Designing a minibinder for a GYD domain-containing protein

A protein surface where a strand edge lies beside a helix poses a mixed chemical problem. The strand offers backbone groups for hydrogen bonding, while a partner must cover the nonpolar side chains nearby without cutting charged ones off from water. The target here, a GYD domain-containing protein from Nitrososphaerota, presented such a site. All structures and effects on binding described here came from computation rather than experiment.

The target sequence was: MSSSHKLFGIFAIHSPESCPLNNAKSKEVFKEIHNKLQSNAVKYGVQEINGFYMSVLEHEWVILVKSNSAHDIEQLCIESGISSFNTVKIVPLTDYHDVLNRINQNQ

The starting minibinder, 64 residues long, was: SMSYEDAIEIQLIAEPTRREARRAARATARSFRRAGYEDVEATIYDRSGEGYYVVSVEGYRDPQ

Here is the predicted structure of the unmutated complex.
Amino acid sequence: MSSSHKLFGIFAIHSPESCPLNNAKSKEVFKEIHNKLQSNAVKYGVQEINGFYMSVLEHEWVILVKSNSAHDIEQLCIESGISSFNTVKIVPLTDYHDVLNRINQNQ
Amino acid sequence: SMSYEDAIEIQLIAEPTRREARRAARATARSFRRAGYEDVEATIYDRSGEGYYVVSVEGYRDPQ
């Protein structure tokens, strides 16, 4: 049976004042966030967390997930506490080679 | 044809009060429409037990 999941990016940006390194409330959220992401991914049917990266300099998190529903990812973010101090964008991702193929077909 | 899951964007914003959440919902929905998103909808999730509200705005755009 073929998989129907798609790759999404979760892009989360916070102010310097709300950064877990500088803010006690955000720090408490941050300490729990890995465990909450794992349990809520199961709860909401998010198939895989493919990466969790942070740019400390930009105060930005990048989380890569596979899912068949952006609304499941929305619930994942809300219930895991990510959105408590981040502005979050959830968007589908397209592989470089797929974009290149579209460009070449549109000549 | 395009899958809806290839076209969706969702933005989440936390605000401390319902009034601020309503303002952010309107502003963000307007920004989505100006950027060319269609079927723009805003939802406010009440997280006041944790001290905030979450604004969720979604829209759809053909990934040209």
């Amino acid at each position: 049976m073929s998989s129907s999941h798609k790759l999404f990016g979760i892009f989360a940006i916070h102010s310097p004042e709300s950064c877990p390194l500088n803010n006690a409330k955000s720090k408490e959220v941050f300490k729990e966030i890995h465990n909450k992401l794992q349990s809520n991914a199961v709860k909401y049917g998010v198939q895989e967390i493919n990466g969790f990266y942070m740019s400390v300099l930009e105060h930005e998190w990048v989380i890569l997930v596979k899912s068949n529903s952006a609304h499941d990812i929305e619930q994942l973010c809300i219930e895991s506490g990510i959105s408590s101090f981040n502005t979050v964008k959830i968007v589908p991702l397209t592989d470089y080679h797929d974009v290149l193929n579209r460009i070449n077909q549109n000549q | 044809s395009m899958s809806y899951e290839d076209a969706i964007e969702i933005q989440l914003i936390a605000e401390p009060t319902r009034r601020e959440a309503r303002r952010a919902a309107r502003a963000t929905a307007r920004s989505f429409r100006r950027a060319g998103y269609e079927d723009v909808e805003a939802t406010i999730y009440d997280r006041s037990g944790e001290g905030y509200y979450v604004v969720s705005v979604e829209g759809y755009r053909d990934p040209q």

The binder's first strand lay along the target's strand, with binder I10 and L12 forming backbone hydrogen bonds to target I90 and V88, respectively. Binder Y45, R47, V54, S56 and E58 faced the target helix carrying H71, E74, I78 and E79. Each step introduced mutations into the best design so far, which at first was this starting binder.

The first step combined R47K with S56N, and the modelled interaction became weaker. Lysine kept the binder loop's contact with target I78 and its salt bridge to E79. Asparagine, on the third strand, still hydrogen-bonded to target E74 and now also rested against it, while binder I10 lost contact with that glutamate. The larger side chain may have disturbed the local fit, but neither mutation was tested alone.

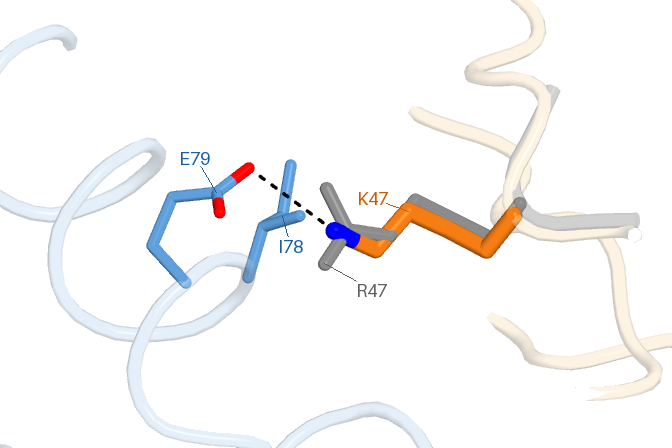
R47K beside target I78 and E79, with the old side chain in gray, the new one in orange and target residues in blue. The close-ups each come from a single predicted structure, whose polar contacts are dashed; the text goes by what most predictions agree on, which may be fewer bonds.

With L12K and R47S, the design was far less likely to bind, by the model. No reliable placement of the binder emerged, so its new contacts could not be read. The original leucine had nestled among target I78, S83 and V88, where burying a charge would probably be costly, although removing the arginine that paired with target E79 may also have contributed.

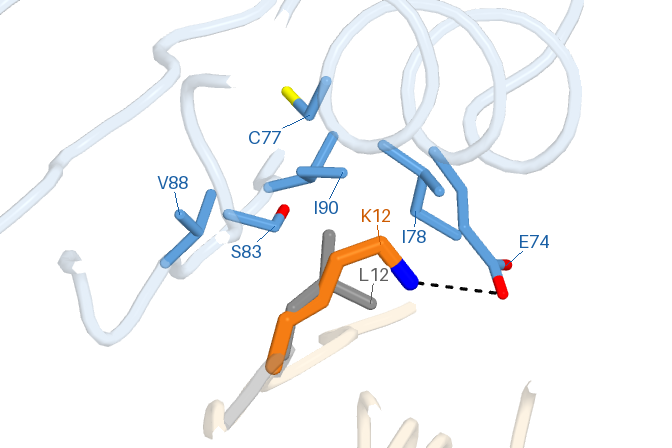
L12K with target E74, C77, I78, S83, V88 and I90.

Q11R and R47Y left the score about level. Binder position 11 exchanged its contact with target T87 for one with K89. Tyrosine at 47 still lay against target I78 and replaced the salt bridge to E79 with a hydrogen bond, suggesting that a neutral donor could serve there.

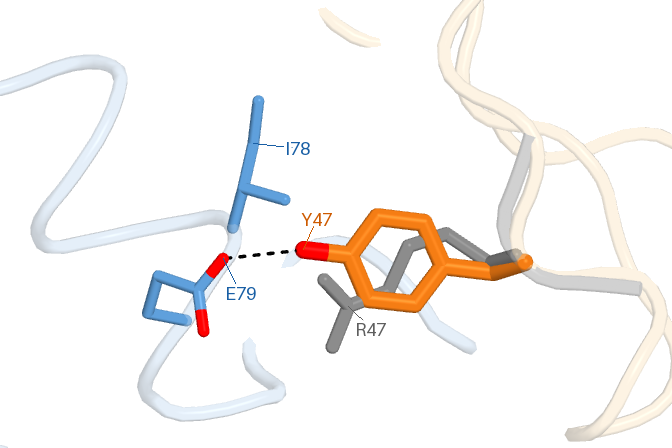
R47Y near target I78 and E79.

The next step, E9S with Y45F, made little difference to the modelled interaction. Serine only grazed target V91, against which the glutamate had rested. Phenylalanine, on the binder's second strand, lost the hydrogen bond to target E74 but kept its contacts with E74 and I78, so the tyrosine hydroxyl appeared dispensable.

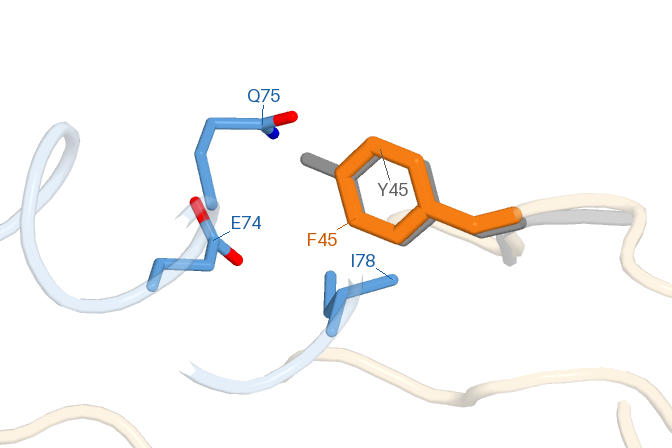
Y45F facing target E74, Q75 and I78.

A design carrying E5D and E58S was about as likely to bind as the starting one, by the model. The shorter aspartate lost the loop's hydrogen bond to the backbone of target A70 and most of its contact with S69. Serine on the third strand gave up the hydrogen bond to target H71. Such polar contacts may contribute little when water can replace them.

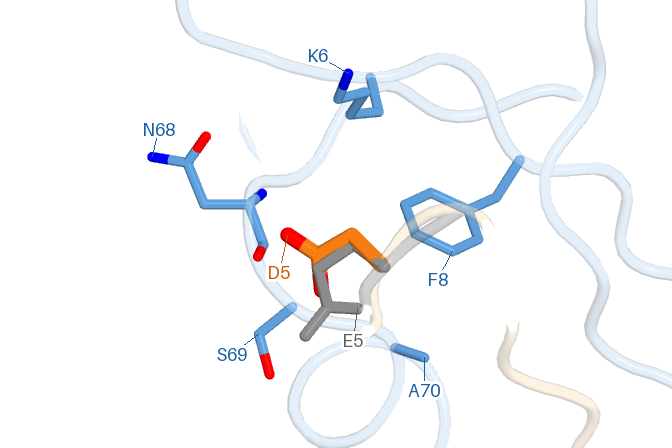
E5D with target K6, F8, N68, S69 and A70.

E9V and L12M, both in the first strand, gave a design comparable by the score. Valine touched target K89 as well as V91. Methionine kept the backbone bond to target V88 and the contact with I78, and traded S83 for E74, C77 and I90. A flexible nonpolar side chain evidently fitted here, though its wider reach brought no clear gain.

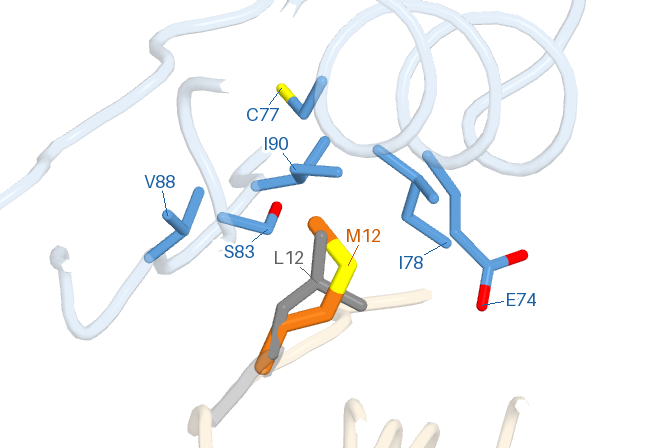
L12M among target E74, C77, I78, S83, V88 and I90.

When L12M was paired with E58S, the modelled interaction again held steady. Methionine reached the same target residues as before, and serine again drew back from target H71. Each mutation had now been tolerated with different partners, which made an accidental cancellation of large effects less plausible.

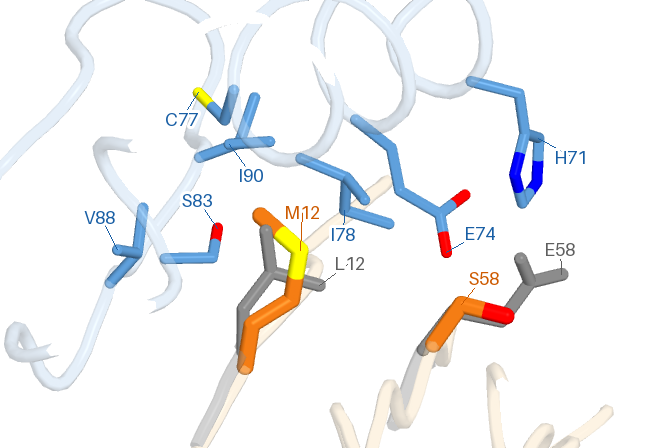
L12M and E58S with target H71, E74, C77, I78, V88 and I90.

R47M with P63D was neither superior nor inferior by the score. Methionine preserved the contact with target I78 but could not pair with E79, while aspartate near the binder's C terminus formed a salt bridge to target R102. Either one ion pair compensated for the other or neither mattered much.

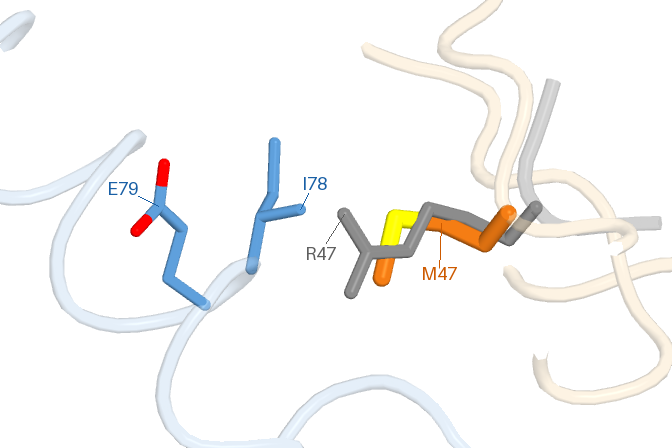
R47M beside target I78 and E79.

The loop mutations E5Q and Y52N left the predicted likelihood of binding much the same. Glutamine retained the hydrogen bond to the backbone of target A70 and touched N68 as well as S69, so that bond did not seem to require a charge. Asparagine only brushed target S84, where the tyrosine had rested.

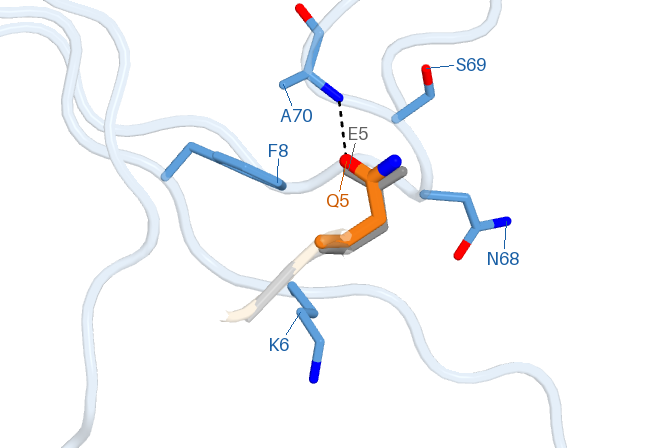
E5Q near target N68, S69 and A70.

After E9M and Y52S, the modelled interaction was essentially unchanged. Methionine lay across target K89 and V91, much as valine had. Serine at 52 made no lasting contact with the target, a further hint that the tyrosine's contact with target S84 counted for little.

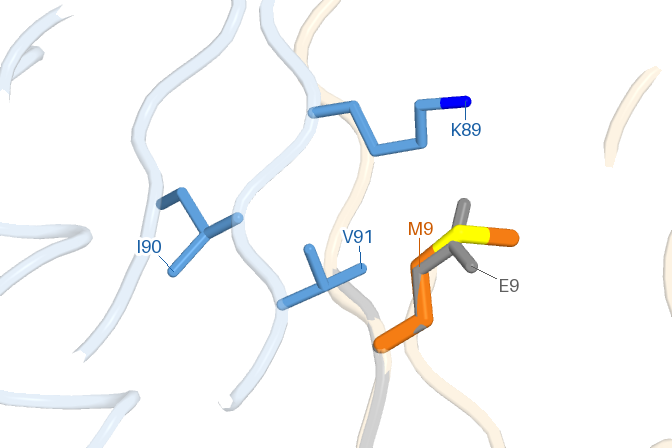
E9M alongside target K89, I90 and V91.

I13Q together with Y45R produced a near tie by the score. Binder position 13 stayed at the fringe of the interface, near target T87. Arginine at 45 formed a salt bridge to target E74 and a hydrogen bond to Q75 while still covering I78. The cost of stripping water from these groups may have offset their attraction.

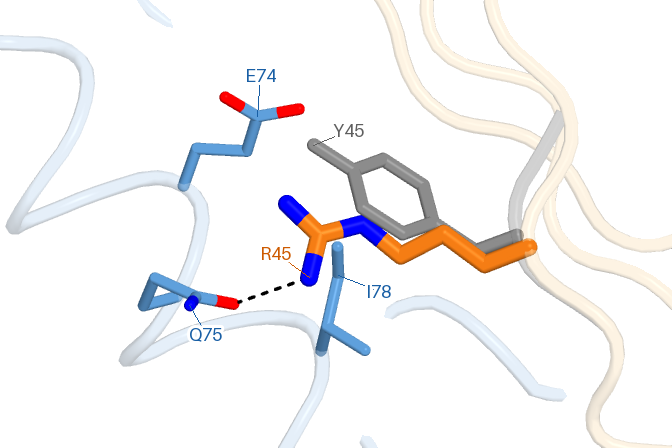
Y45R opposite target E74, Q75 and I78.

By the model, Q11T and Y52F made binding neither more nor less likely. The short threonine had only a glancing contact with target T87, which glutamine had reached, and phenylalanine took over the tyrosine's place against target S84. The starting binder remained the best design so far.

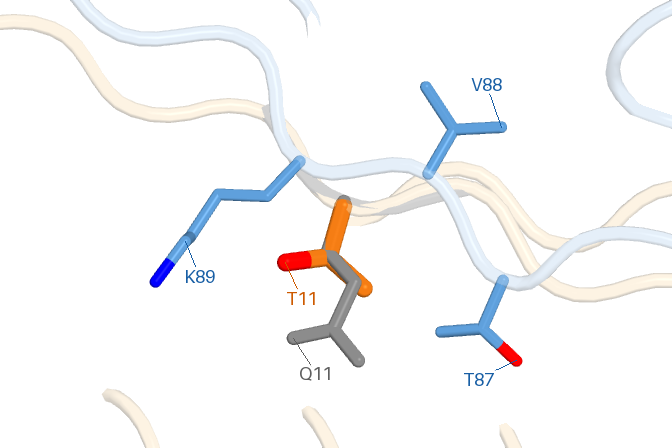
Q11T with target T87, V88 and K89.

The step that introduced I10T and A14Y gave a design inferior by the score. Threonine kept the backbone bond and contact with target I90 but lost the isoleucine's reach to A70 and E74 on the helix. Tyrosine spread from target S84 onto F85 and N86, while binder L12 lost contact with target S83 and binder E58 no longer rested against target H71. A smaller, polar residue at 10 may have left the space between helix and strand poorly filled, or the bulky ring at 14 may have shifted the binder's strand; this step could not separate the two.

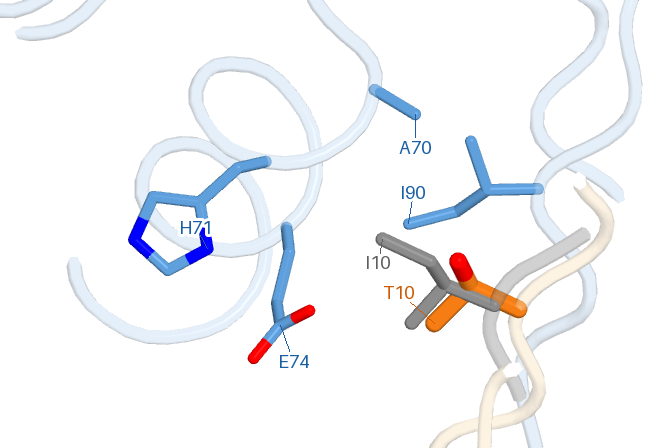
I10T among target A70, H71, E74 and I90.

E5L with E58S had no appreciable effect on the modelled interaction. Leucine gave up the hydrogen bond to target A70 and settled against K6, F8 and N68, whose carbon atoms could accommodate a nonpolar side chain. Serine once more lost the bond to target H71 without an evident penalty.

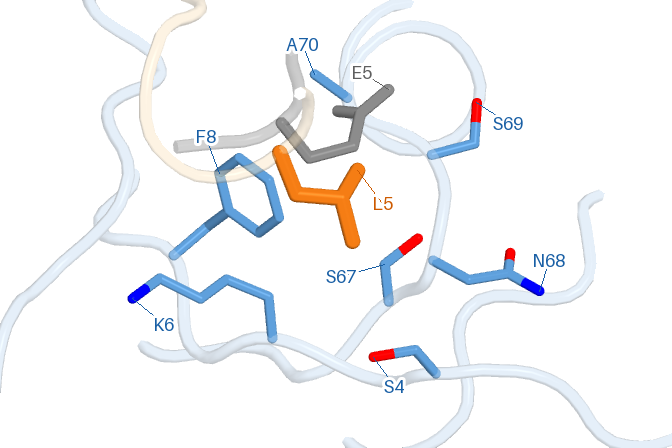
L5 of the E5L mutation near target K6, F8, N68, S69 and A70.

The combination of E5P and Q11N was on a par with the best design so far by the score. Proline lost the contacts with target S69 and A70 and found no stable substitute, while asparagine left target T87 and merely skimmed V88 and K89. Neither original side chain appeared essential.

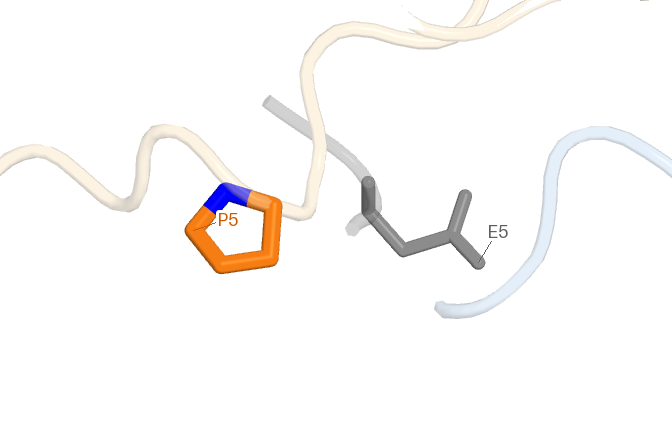
E5P, with the old binder laid onto the new pose and no target residue close enough to draw.

E5Y and P63W placed aromatic residues near both ends of the binder, and the predicted chance of binding hardly moved. Tyrosine leaned on target K6 instead of S69 and A70. Tryptophan lay against target V99 and R102, where proline had scarcely reached R102. Covering this outlying surface offered no apparent net benefit.

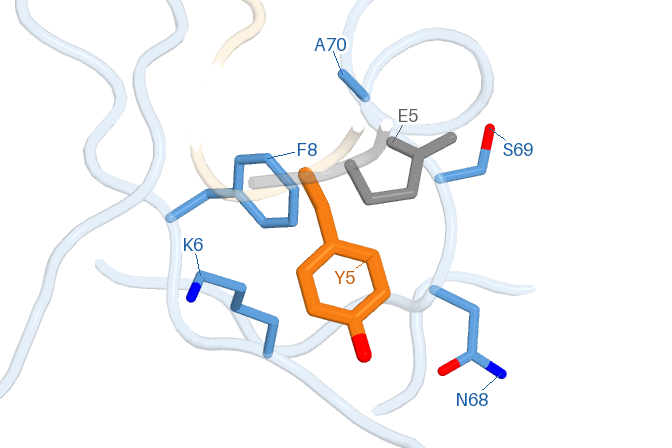
E5Y with target K6, F8, N68, S69 and A70.

With E9K and I13V, the modelled interaction became stronger, and this variant became the best design so far. Lysine kept the contact with target V91 and added K89, while valine at 13 remained only loosely associated with target S83, N86 and T87. The hydrocarbon stem of lysine can lie along a neighbouring strand while its charge stays in water. Yet valine and methionine at 9 had reached the same target residues without a gain, so the contacts did not explain the improvement. Both mutations were carried forward.

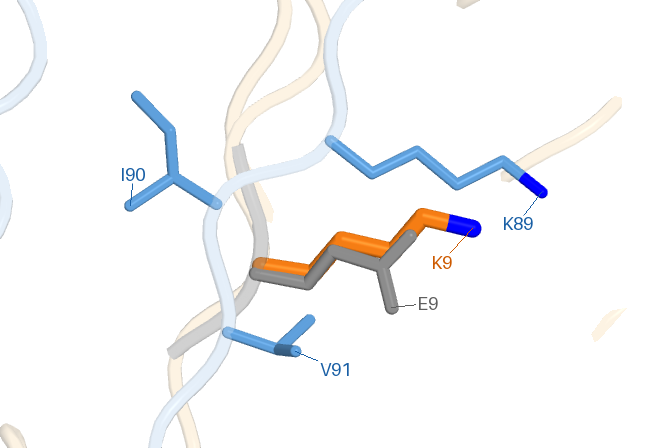
E9K alongside target K89, I90 and V91.

Q11M and V13I, applied to that design, proved superior by the score and were kept. Methionine lay against target V88 and K89, whereas glutamine had contacted T87, and the restored isoleucine at 13 only brushed T87. Binder L12 gained contact with target E74, although binder E58 also came near that like charge. A long nonpolar side chain at 11 plausibly suited the target strand better than the arginine, threonine or asparagine tried earlier, but its effect was not isolated from the reversal at 13.

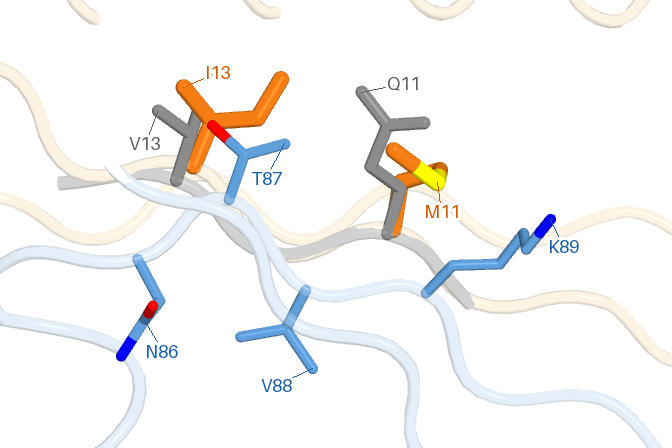
Q11M and V13I with target N86, T87, V88 and K89.

This design was the best overall, and its sequence was: SMSYEDAIKIMLIAEPTRREARRAARATARSFRRAGYEDVEATIYDRSGEGYYVVSVEGYRDPQ

It differed from the start only by E9K and Q11M, so valine at 13 was not needed for its advantage. It was more likely to bind than the starting design, by the model, and its interface was predicted with confidence.

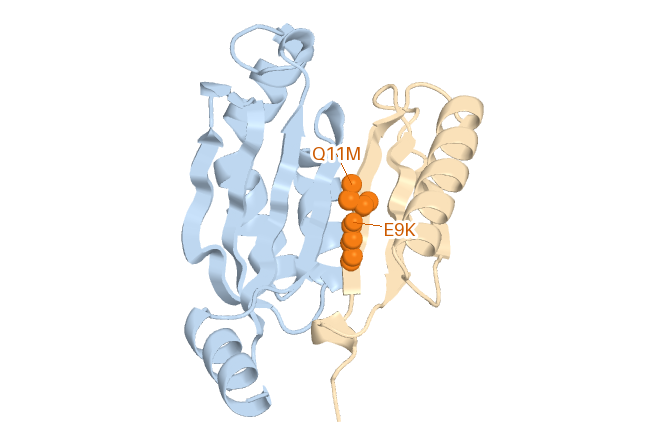
The whole final complex, with the target in pale blue, the binder in pale orange and the side chains that differ from the start as orange spheres.

Taken together, the predictions favored a binder strand paired with target V88 and I90, with nonpolar side chains reaching toward the target helix: isoleucine at binder position 10 and leucine or methionine at 12. Alongside these, they favored lysine at 9 together with methionine at 11, long side chains that lay over target V88, K89 and V91. Binder positions 45, 47 and 54 covered target I78, and aromatic or long side chains were tolerated at 45 and 47 even when a hydrogen bond or salt bridge was lost. Binder positions 5, 52, 58 and 63 accepted substitution with little predicted effect. The feature most to be avoided was a charge at 12 combined with a short side chain at 47, followed by a small polar residue at 10 with a bulky one at 14, and asparagine at 56 with lysine at 47. Each of these cautions applied to the pair, since no step tested its members alone.